User: The target is a bacterial 1,4-alpha-glucan branching enzyme, or possibly one domain of it. The site is a set of strands with adjoining loops and a little of a helix.

Target sequence: MAEGKTTVDHDAIRKWVESRGGSPSRVKGTGGKSDAGLLRVDFGPAEEGLEKISWTEFFETFERNKLAFLYQDEDDSRFNKLIRRDGK

Starting minibinder, 90 residues: SMREAVKRAYREEGKPIKVLEIKDGDVLIYVEMFKQGGKMYVYYAIDEGIETENNVMPLEKFTRKVVEEIAKNVSEEKAKFLYELLDLVQ

Co-folded model of the target and the binder:
Amino acid sequence: MAEGKTTVDHDAIRKWVESRGGSPSRVKGTGGKSDAGLLRVDFGPAEEGLEKISWTEFFETFERNKLAFLYQDEDDSRFNKLIRRDGK
Amino acid sequence: SMREAVKRAYREEGKPIKVLEIKDGDVLIYVEMFKQGGKMYVYYAIDEGIETENNVMPLEKFTRKVVEEIAKNVSEEKAKFLYELLDLVQ
Repeated sequence: MAEGKTTVDHDAIRKWVESRGGSPSRVKGTGGKSDAGLLRVDFGPAEEGLEKISWTEFFETFERNKLAFLYQDEDDSRFNKLIRRDGK
Repeated sequence: SMREAVKRAYREEGKPIKVLEIKDGDVLIYVEMFKQGGKMYVYYAIDEGIETENNVMPLEKFTRKVVEEIAKNVSEEKAKFLYELLDLVQ
């Protein structure tokens, strides 16, 4: 039975994503002086509405928005979620 | 149309083709299909502002169980489009 894991560890997130061919992204047209915008993880041919960002930019906004990363560590699953740490 | 987009996805190598987009309040669901290395894949996202869920899987793993879980995020009326997509790729 596969269960999701939740983490806020930046290195764990980067390793999981990169090992599966993913990269940090944001929704185009979002972002400004204080953050990188609406964060996404992109695993495939670039989706038209996303643009690549650095892990530095990703994690700065990740921490500012107090997000957590939920993922499946089994097989080569690419299932993931960005969720709030405090649970709304 | 959804059927035409699905047919294009089967024909075109490497280019993601959007086959479904659903808006239901603050929830946006979209699904893309693409062929890579001759194999068909499905990408889906469920977006709600800063929170998001997504996955990429081989088409063989895009099952009714997966669709049922995605469908829980929208009304039954809008979930019909997800089941229509499933029927087109089965």

How are its variants judged?

Reply: Every structure and outcome here comes from computation, and no affinity is measured. Each variant is built on the best design so far and compared with it. In the starting model, the binder's fourth strand pairs with the backbone of target Asn80 and Leu82.

User: On that strand, binder Glu53 rests against target Phe79 and Lys81, forming a salt bridge with the lysine. What does E53H do?

Reply: It is expected to reduce affinity sharply. No reliable complex emerges, perhaps because a mostly neutral histidine cannot replace the charge pair.

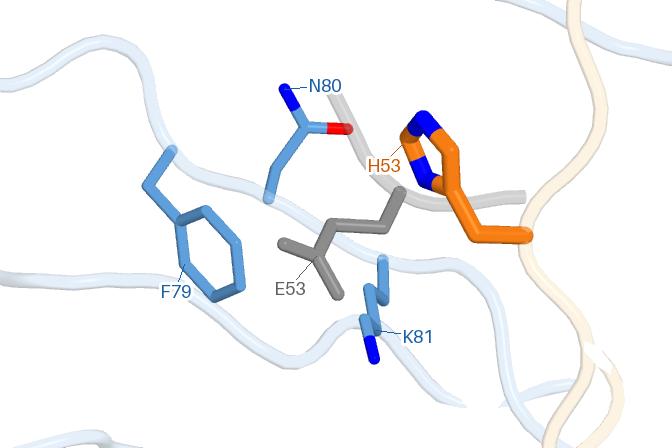
E53H beside target Phe79, Asn80 and Lys81, with the old side chain gray, the new one orange and target residues blue. Here and below, any dashes link polar atoms that lie close in one sampled model; a bond that most other predictions lack is treated as absent in the text.

User: Binder Gly49, in a loop, only grazes target Leu38. What about G49Q?

Reply: Greatly reduced affinity is expected, and the binder's placement becomes uncertain. The loop may need glycine's flexibility or small size.

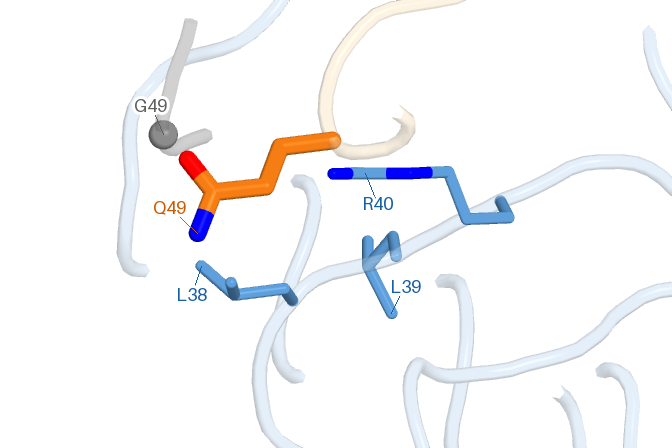
G49Q overlaid on the earlier pose, near target Leu38, Leu39 and Arg40.

User: Tyr43, on the binder's third strand, hardly reaches target Glu47. How does Y43N fare?

Reply: This substitution is expected to enhance affinity and is carried forward. Asn43 hydrogen-bonds to Glu47, suggesting that the compact amide meets the carboxylate better, although a hydrogen bond from binder Asn54 to target Asn80 is lost.

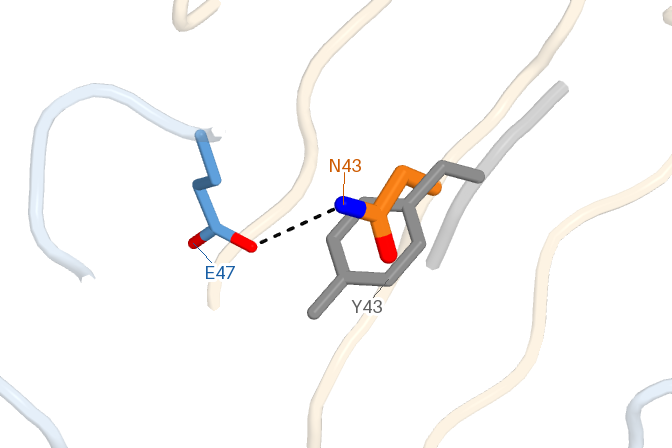
Y43N beside target Glu47.

User: What about Y30K, T52W and N55Q together? Binder Tyr30, on the second strand, touches target Glu47. On the fourth, Thr52 touches target Arg40 and Leu82, while Asn55 lies against target Phe79 and hydrogen-bonds to its backbone.

Reply: The combination is expected to reduce affinity. Lys30 finds no stable partner, Trp52 keeps Arg40 and the backbone pairing but stops packing against Leu82, and Gln55 preserves the Phe79 interactions. Binder Ile50 also loses target Asn65 and Arg84. Lost packing may outweigh the hydrogen bonds gained elsewhere, but no single substitution can be blamed.

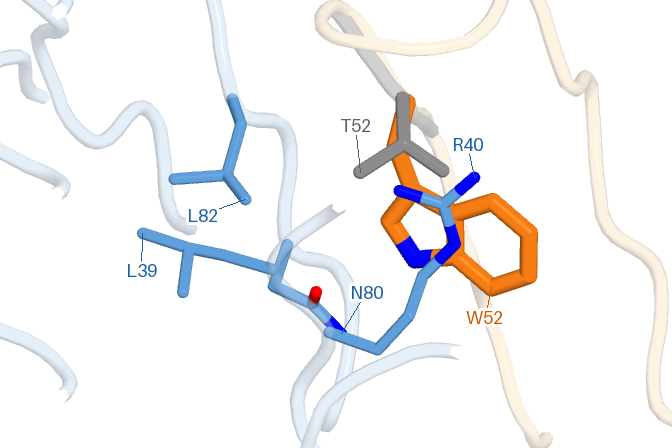
T52W among target Leu39, Arg40, Asn80 and Leu82.

User: What if E53N replaces the binder glutamate that pairs with target Lys81?

Reply: Expected affinity is much reduced, with no dependable docking. Asparagine is shorter and uncharged, so it probably cannot hold the lysine as glutamate does.

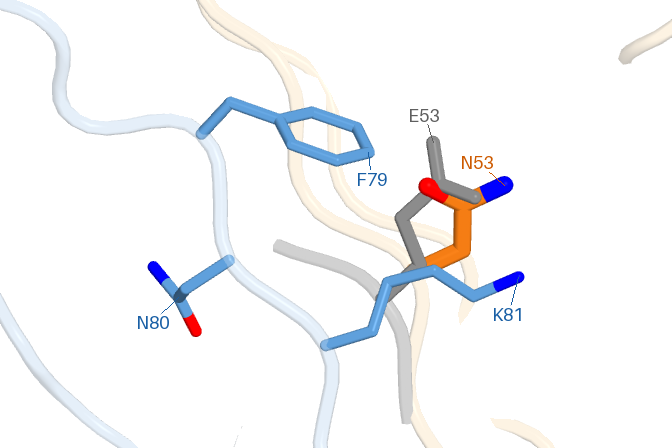
E53N near target Phe79, Asn80 and Lys81.

User: And N55M, where binder Asn55 hydrogen-bonds to the backbone of target Phe79?

Reply: It is expected to reduce affinity greatly, and the complex is no longer well defined. Methionine lacks the hydrogen-bond donor that asparagine and glutamine share, which may be why.

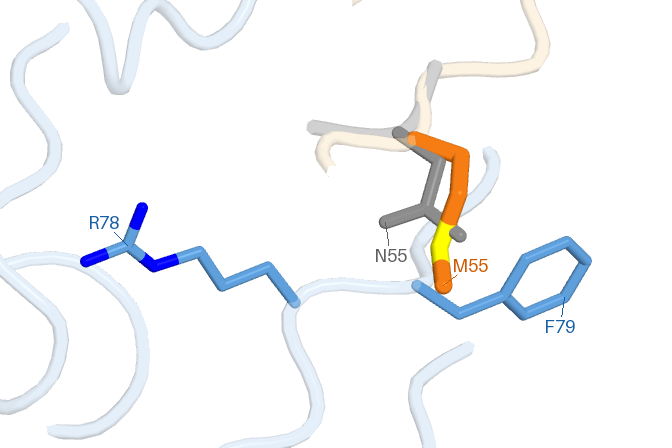
N55M beside target Arg78 and Phe79.

User: Binder Thr52 sits against target Arg40 and Leu82. What follows from T52I?

Reply: A large reduction in affinity is expected, with no trustworthy placement. The variant containing the bigger tryptophan still docks, so bulk alone is an unlikely cause, and the contacts leave this unexplained.

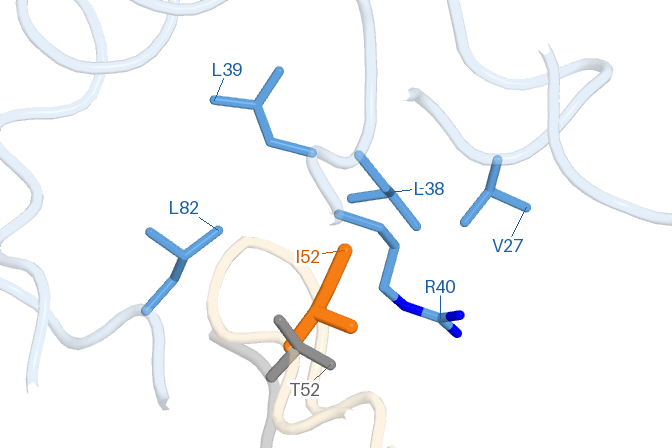
T52I overlaid on the earlier pose, with target Val27, Leu38, Leu39, Arg40 and Leu82.

User: Asp47, on the binder's third strand, forms a salt bridge with target Arg40. What does D47Y do?

Reply: Enhanced affinity is expected, so Tyr47 joins Asn43 in the best design so far. It packs against target Val27 and Arg40 and hydrogen-bonds to the arginine. Binder Asn54 regains its bond to target Asn80, while binder Thr52 loses its packing. Tyrosine plausibly suits this patch by covering nonpolar surface while remaining a polar partner.

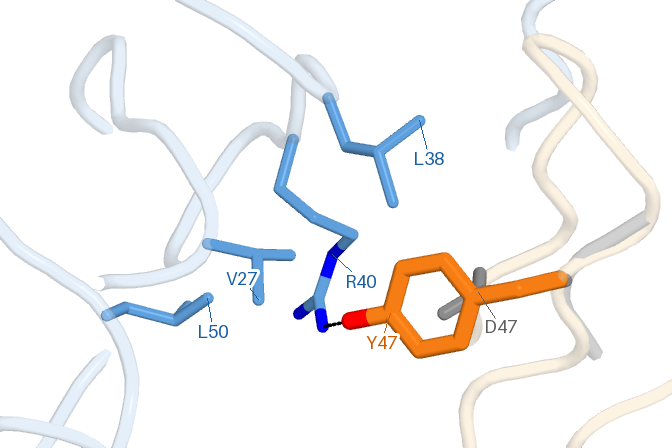
D47Y among target Val27, Leu38, Arg40 and Leu50.

User: With that tyrosine touching Val27 and bonded to Arg40, how does Y47W compare?

Reply: Tryptophan is expected to reduce affinity substantially. It touches both target residues but loses the hydrogen bond, although binder Asn43 gains one to Arg40. Tyrosine's hydroxyl or its slimmer shape probably matters.

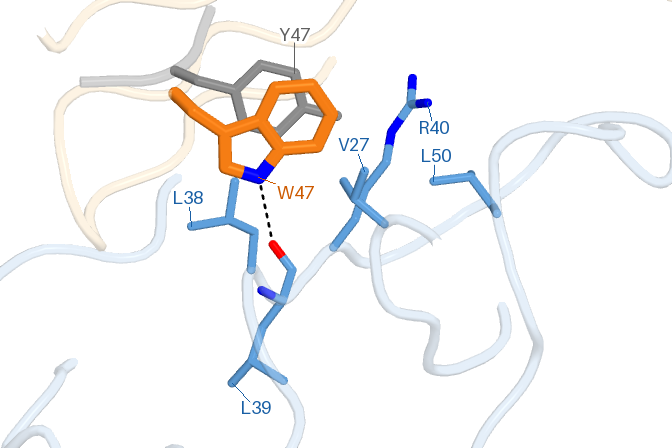
Y47W with target Val27, Leu38, Leu39, Arg40 and Leu50.

User: Binder Glu53 contacts target Phe79 and Lys81. What about E53D, which keeps the charge?

Reply: The expectation is severely reduced affinity, and the binder has no settled position. Together with the histidine and asparagine results, this suggests a need for both negative charge and glutamate's reach.

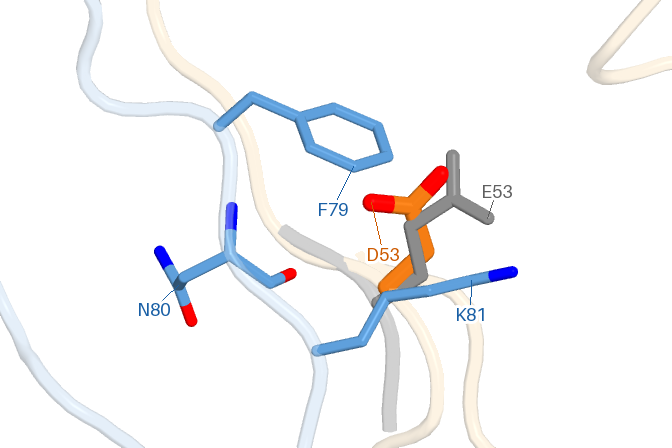
E53D overlaid on the earlier pose, beside target Phe79, Asn80 and Lys81.

User: Val56, on the binder's fourth strand, nestles against target Phe43 and Arg78. How does V56Y fare?

Reply: It is expected to reduce affinity. Tyr56 keeps Arg78 but loses Phe43, and binder Asn54 no longer packs against target Arg40. The large ring may fit less comfortably than valine.

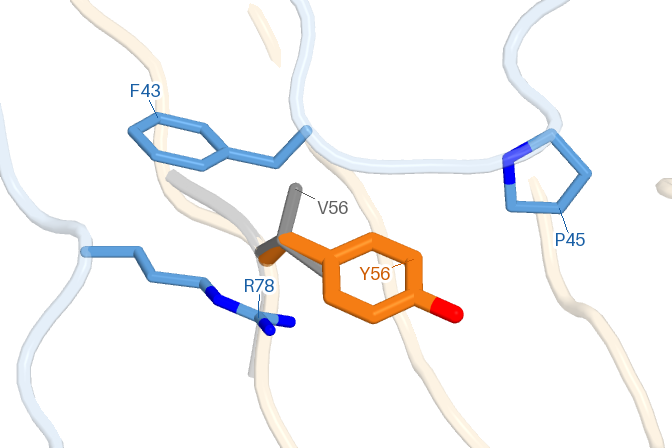
V56Y near target Phe43, Pro45 and Arg78.

User: Suppose F34S, Y47D and N55W come together. The binder's second-strand Phe34 touches target Pro45, its Tyr47 meets target Val27 and Arg40, and its Asn55 meets target Phe79.

Reply: Together they are expected to reduce affinity steeply. No convincing arrangement is found. Removing two aromatic rings and an amide could all contribute, but their shares cannot be separated.

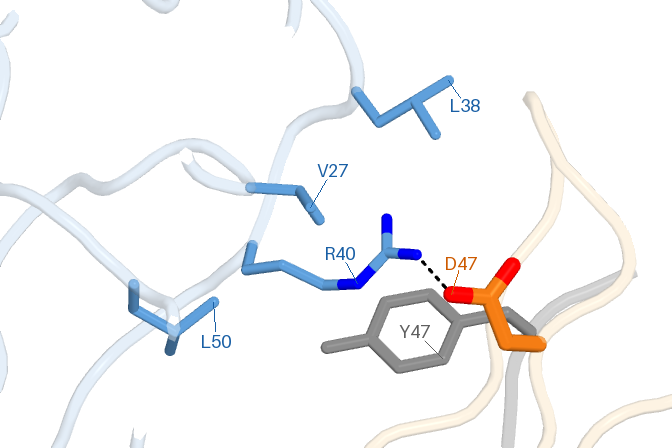
Y47D among target Val27, Leu38, Arg40 and Leu50.

User: What of P16Q, E51H and E53D? Binder Pro16, in a loop, touches target Pro45. On the fourth strand, Glu51 lies against target Ile83 and Arg84 and bonds to the latter's backbone, while Glu53 pairs with target Lys81.

Reply: Here expected affinity is heavily reduced, and docking is unreliable. E53D has that effect alone, so little can be inferred about the other two.

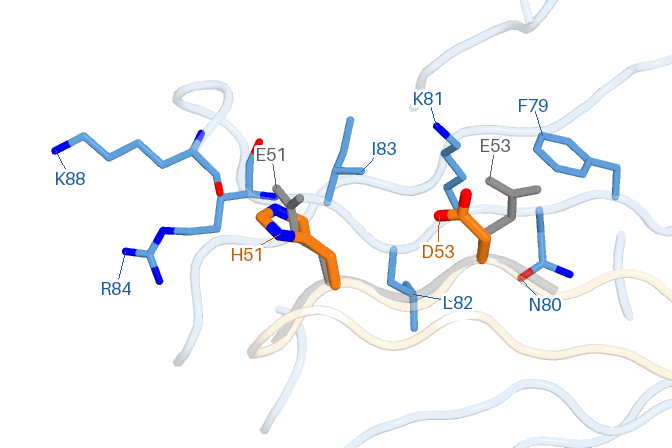
E51H and E53D along target Phe79 through Arg84.

User: How about G14W, P16K and E32H? In the binder's loop, Gly14 brushes target Pro45 and Pro16 rests on it. Second-strand Glu32 sits against the similarly charged target Glu47.

Reply: This variant is expected to enhance affinity and becomes the best design so far. Trp14 covers target Gly44 and Pro45. Lys16 forms salt bridges with target Asp42 and Glu47 and bonds to the backbone of Phe43, though it lies near the positive Arg40. His32 still touches Glu47.

Elsewhere, binder Ala45 gains contact with target Arg40, binder Asn54 trades a hydrogen bond to target Asn80 for one to the Val41 backbone, and binder Asn43 loses its bond to Glu47. Better charge matching with this acidic loop is a likely reason, though no substitution is isolated.

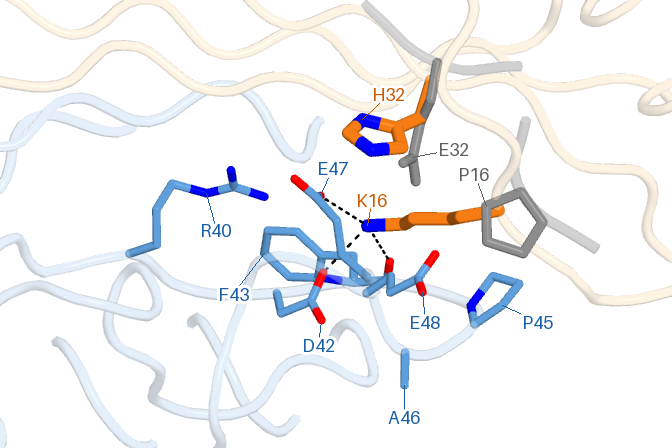
P16K and E32H near target Arg40, Asp42, Phe43, Pro45 and Glu47.

User: And A45T, I50D and V56Y? The binder's third-strand Ala45 touches target Arg40, its loop residue Ile50 meets target Asn65, Leu67 and Arg84, and its Val56 meets target Phe43 and Arg78.

Reply: Strongly reduced affinity is expected. Thr45 keeps Arg40, while Asp50 forms a salt bridge with Arg84 but loses Asn65 and Leu67. Tyr56 retains both neighbors here and hydrogen-bonds to target Asp42 and the backbone of Phe43 and Gly44, while binder Lys16 loses its backbone bond. The new polar contacts may not repay the lost hydrophobic packing, but the cause could be shared.

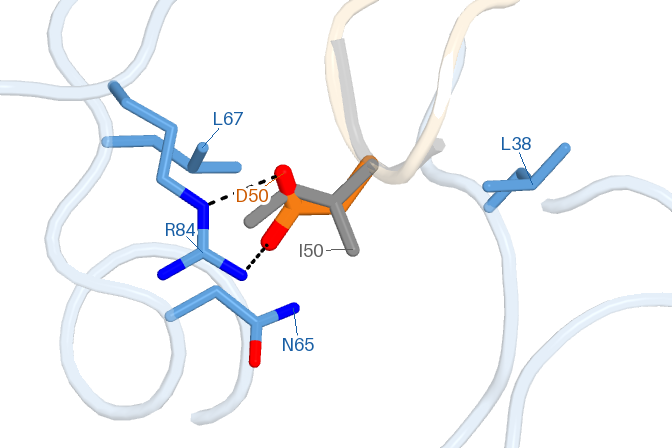
I50D among target Leu38, Asn65, Leu67 and Arg84.

User: Binder Trp14 lies over target Gly44 and Pro45. What does W14G do?

Reply: Affinity is expected to stay about the same, and the best design so far keeps Trp14. Glycine only skims Pro45, so the ring's packing seems dispensable. The earlier gain probably comes from P16K, E32H or both.

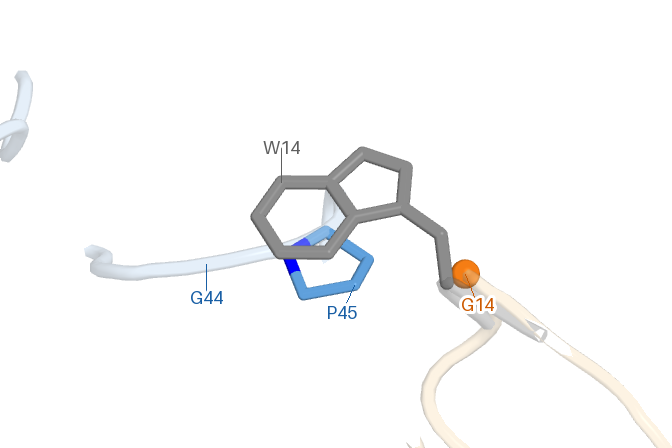
W14G beside target Gly44 and Pro45.

User: Which design is best overall?

Reply: The one carrying G14W, P16K, E32H, Y43N and D47Y. Its interface is confidently modelled, and together these substitutions are expected to enhance affinity greatly over the start.

Its sequence: SMREAVKRAYREEWKKIKVLEIKDGDVLIYVHMFKQGGKMYVNYAIYEGIETENNVMPLEKFTRKVVEEIAKNVSEEKAKFLYELLDLVQ

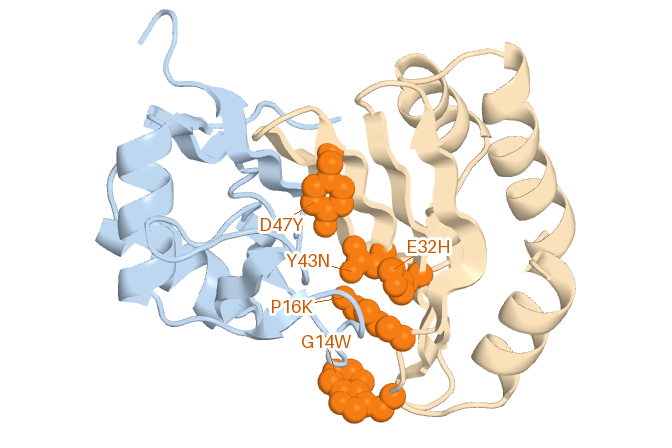
The whole final complex, with the target pale blue, the binder pale orange and side chains that differ from the start as orange spheres.

User: What does this target want from a binder?

Reply: The predictions favor a strand paired with target Asn80 and Leu82, carrying glutamate at binder position 53 for target Lys81, an amide at 55 for the Phe79 backbone, threonine at 52 and compact valine at 56. Nearby, they favor tyrosine at binder position 47 against target Val27 and Arg40, glycine at 49 and probably a hydrophobic residue at 50.

Facing the target's acidic loop, they prefer binder Lys16 and His32 as a pair. Asn43 is favored over tyrosine, though its hydrogen bond does not persist, and Trp14 appears optional. They disfavor shortening or neutralizing binder Glu53, placing isoleucine at 52 or methionine at 55, and enlarging Tyr47, Gly49 or Val56.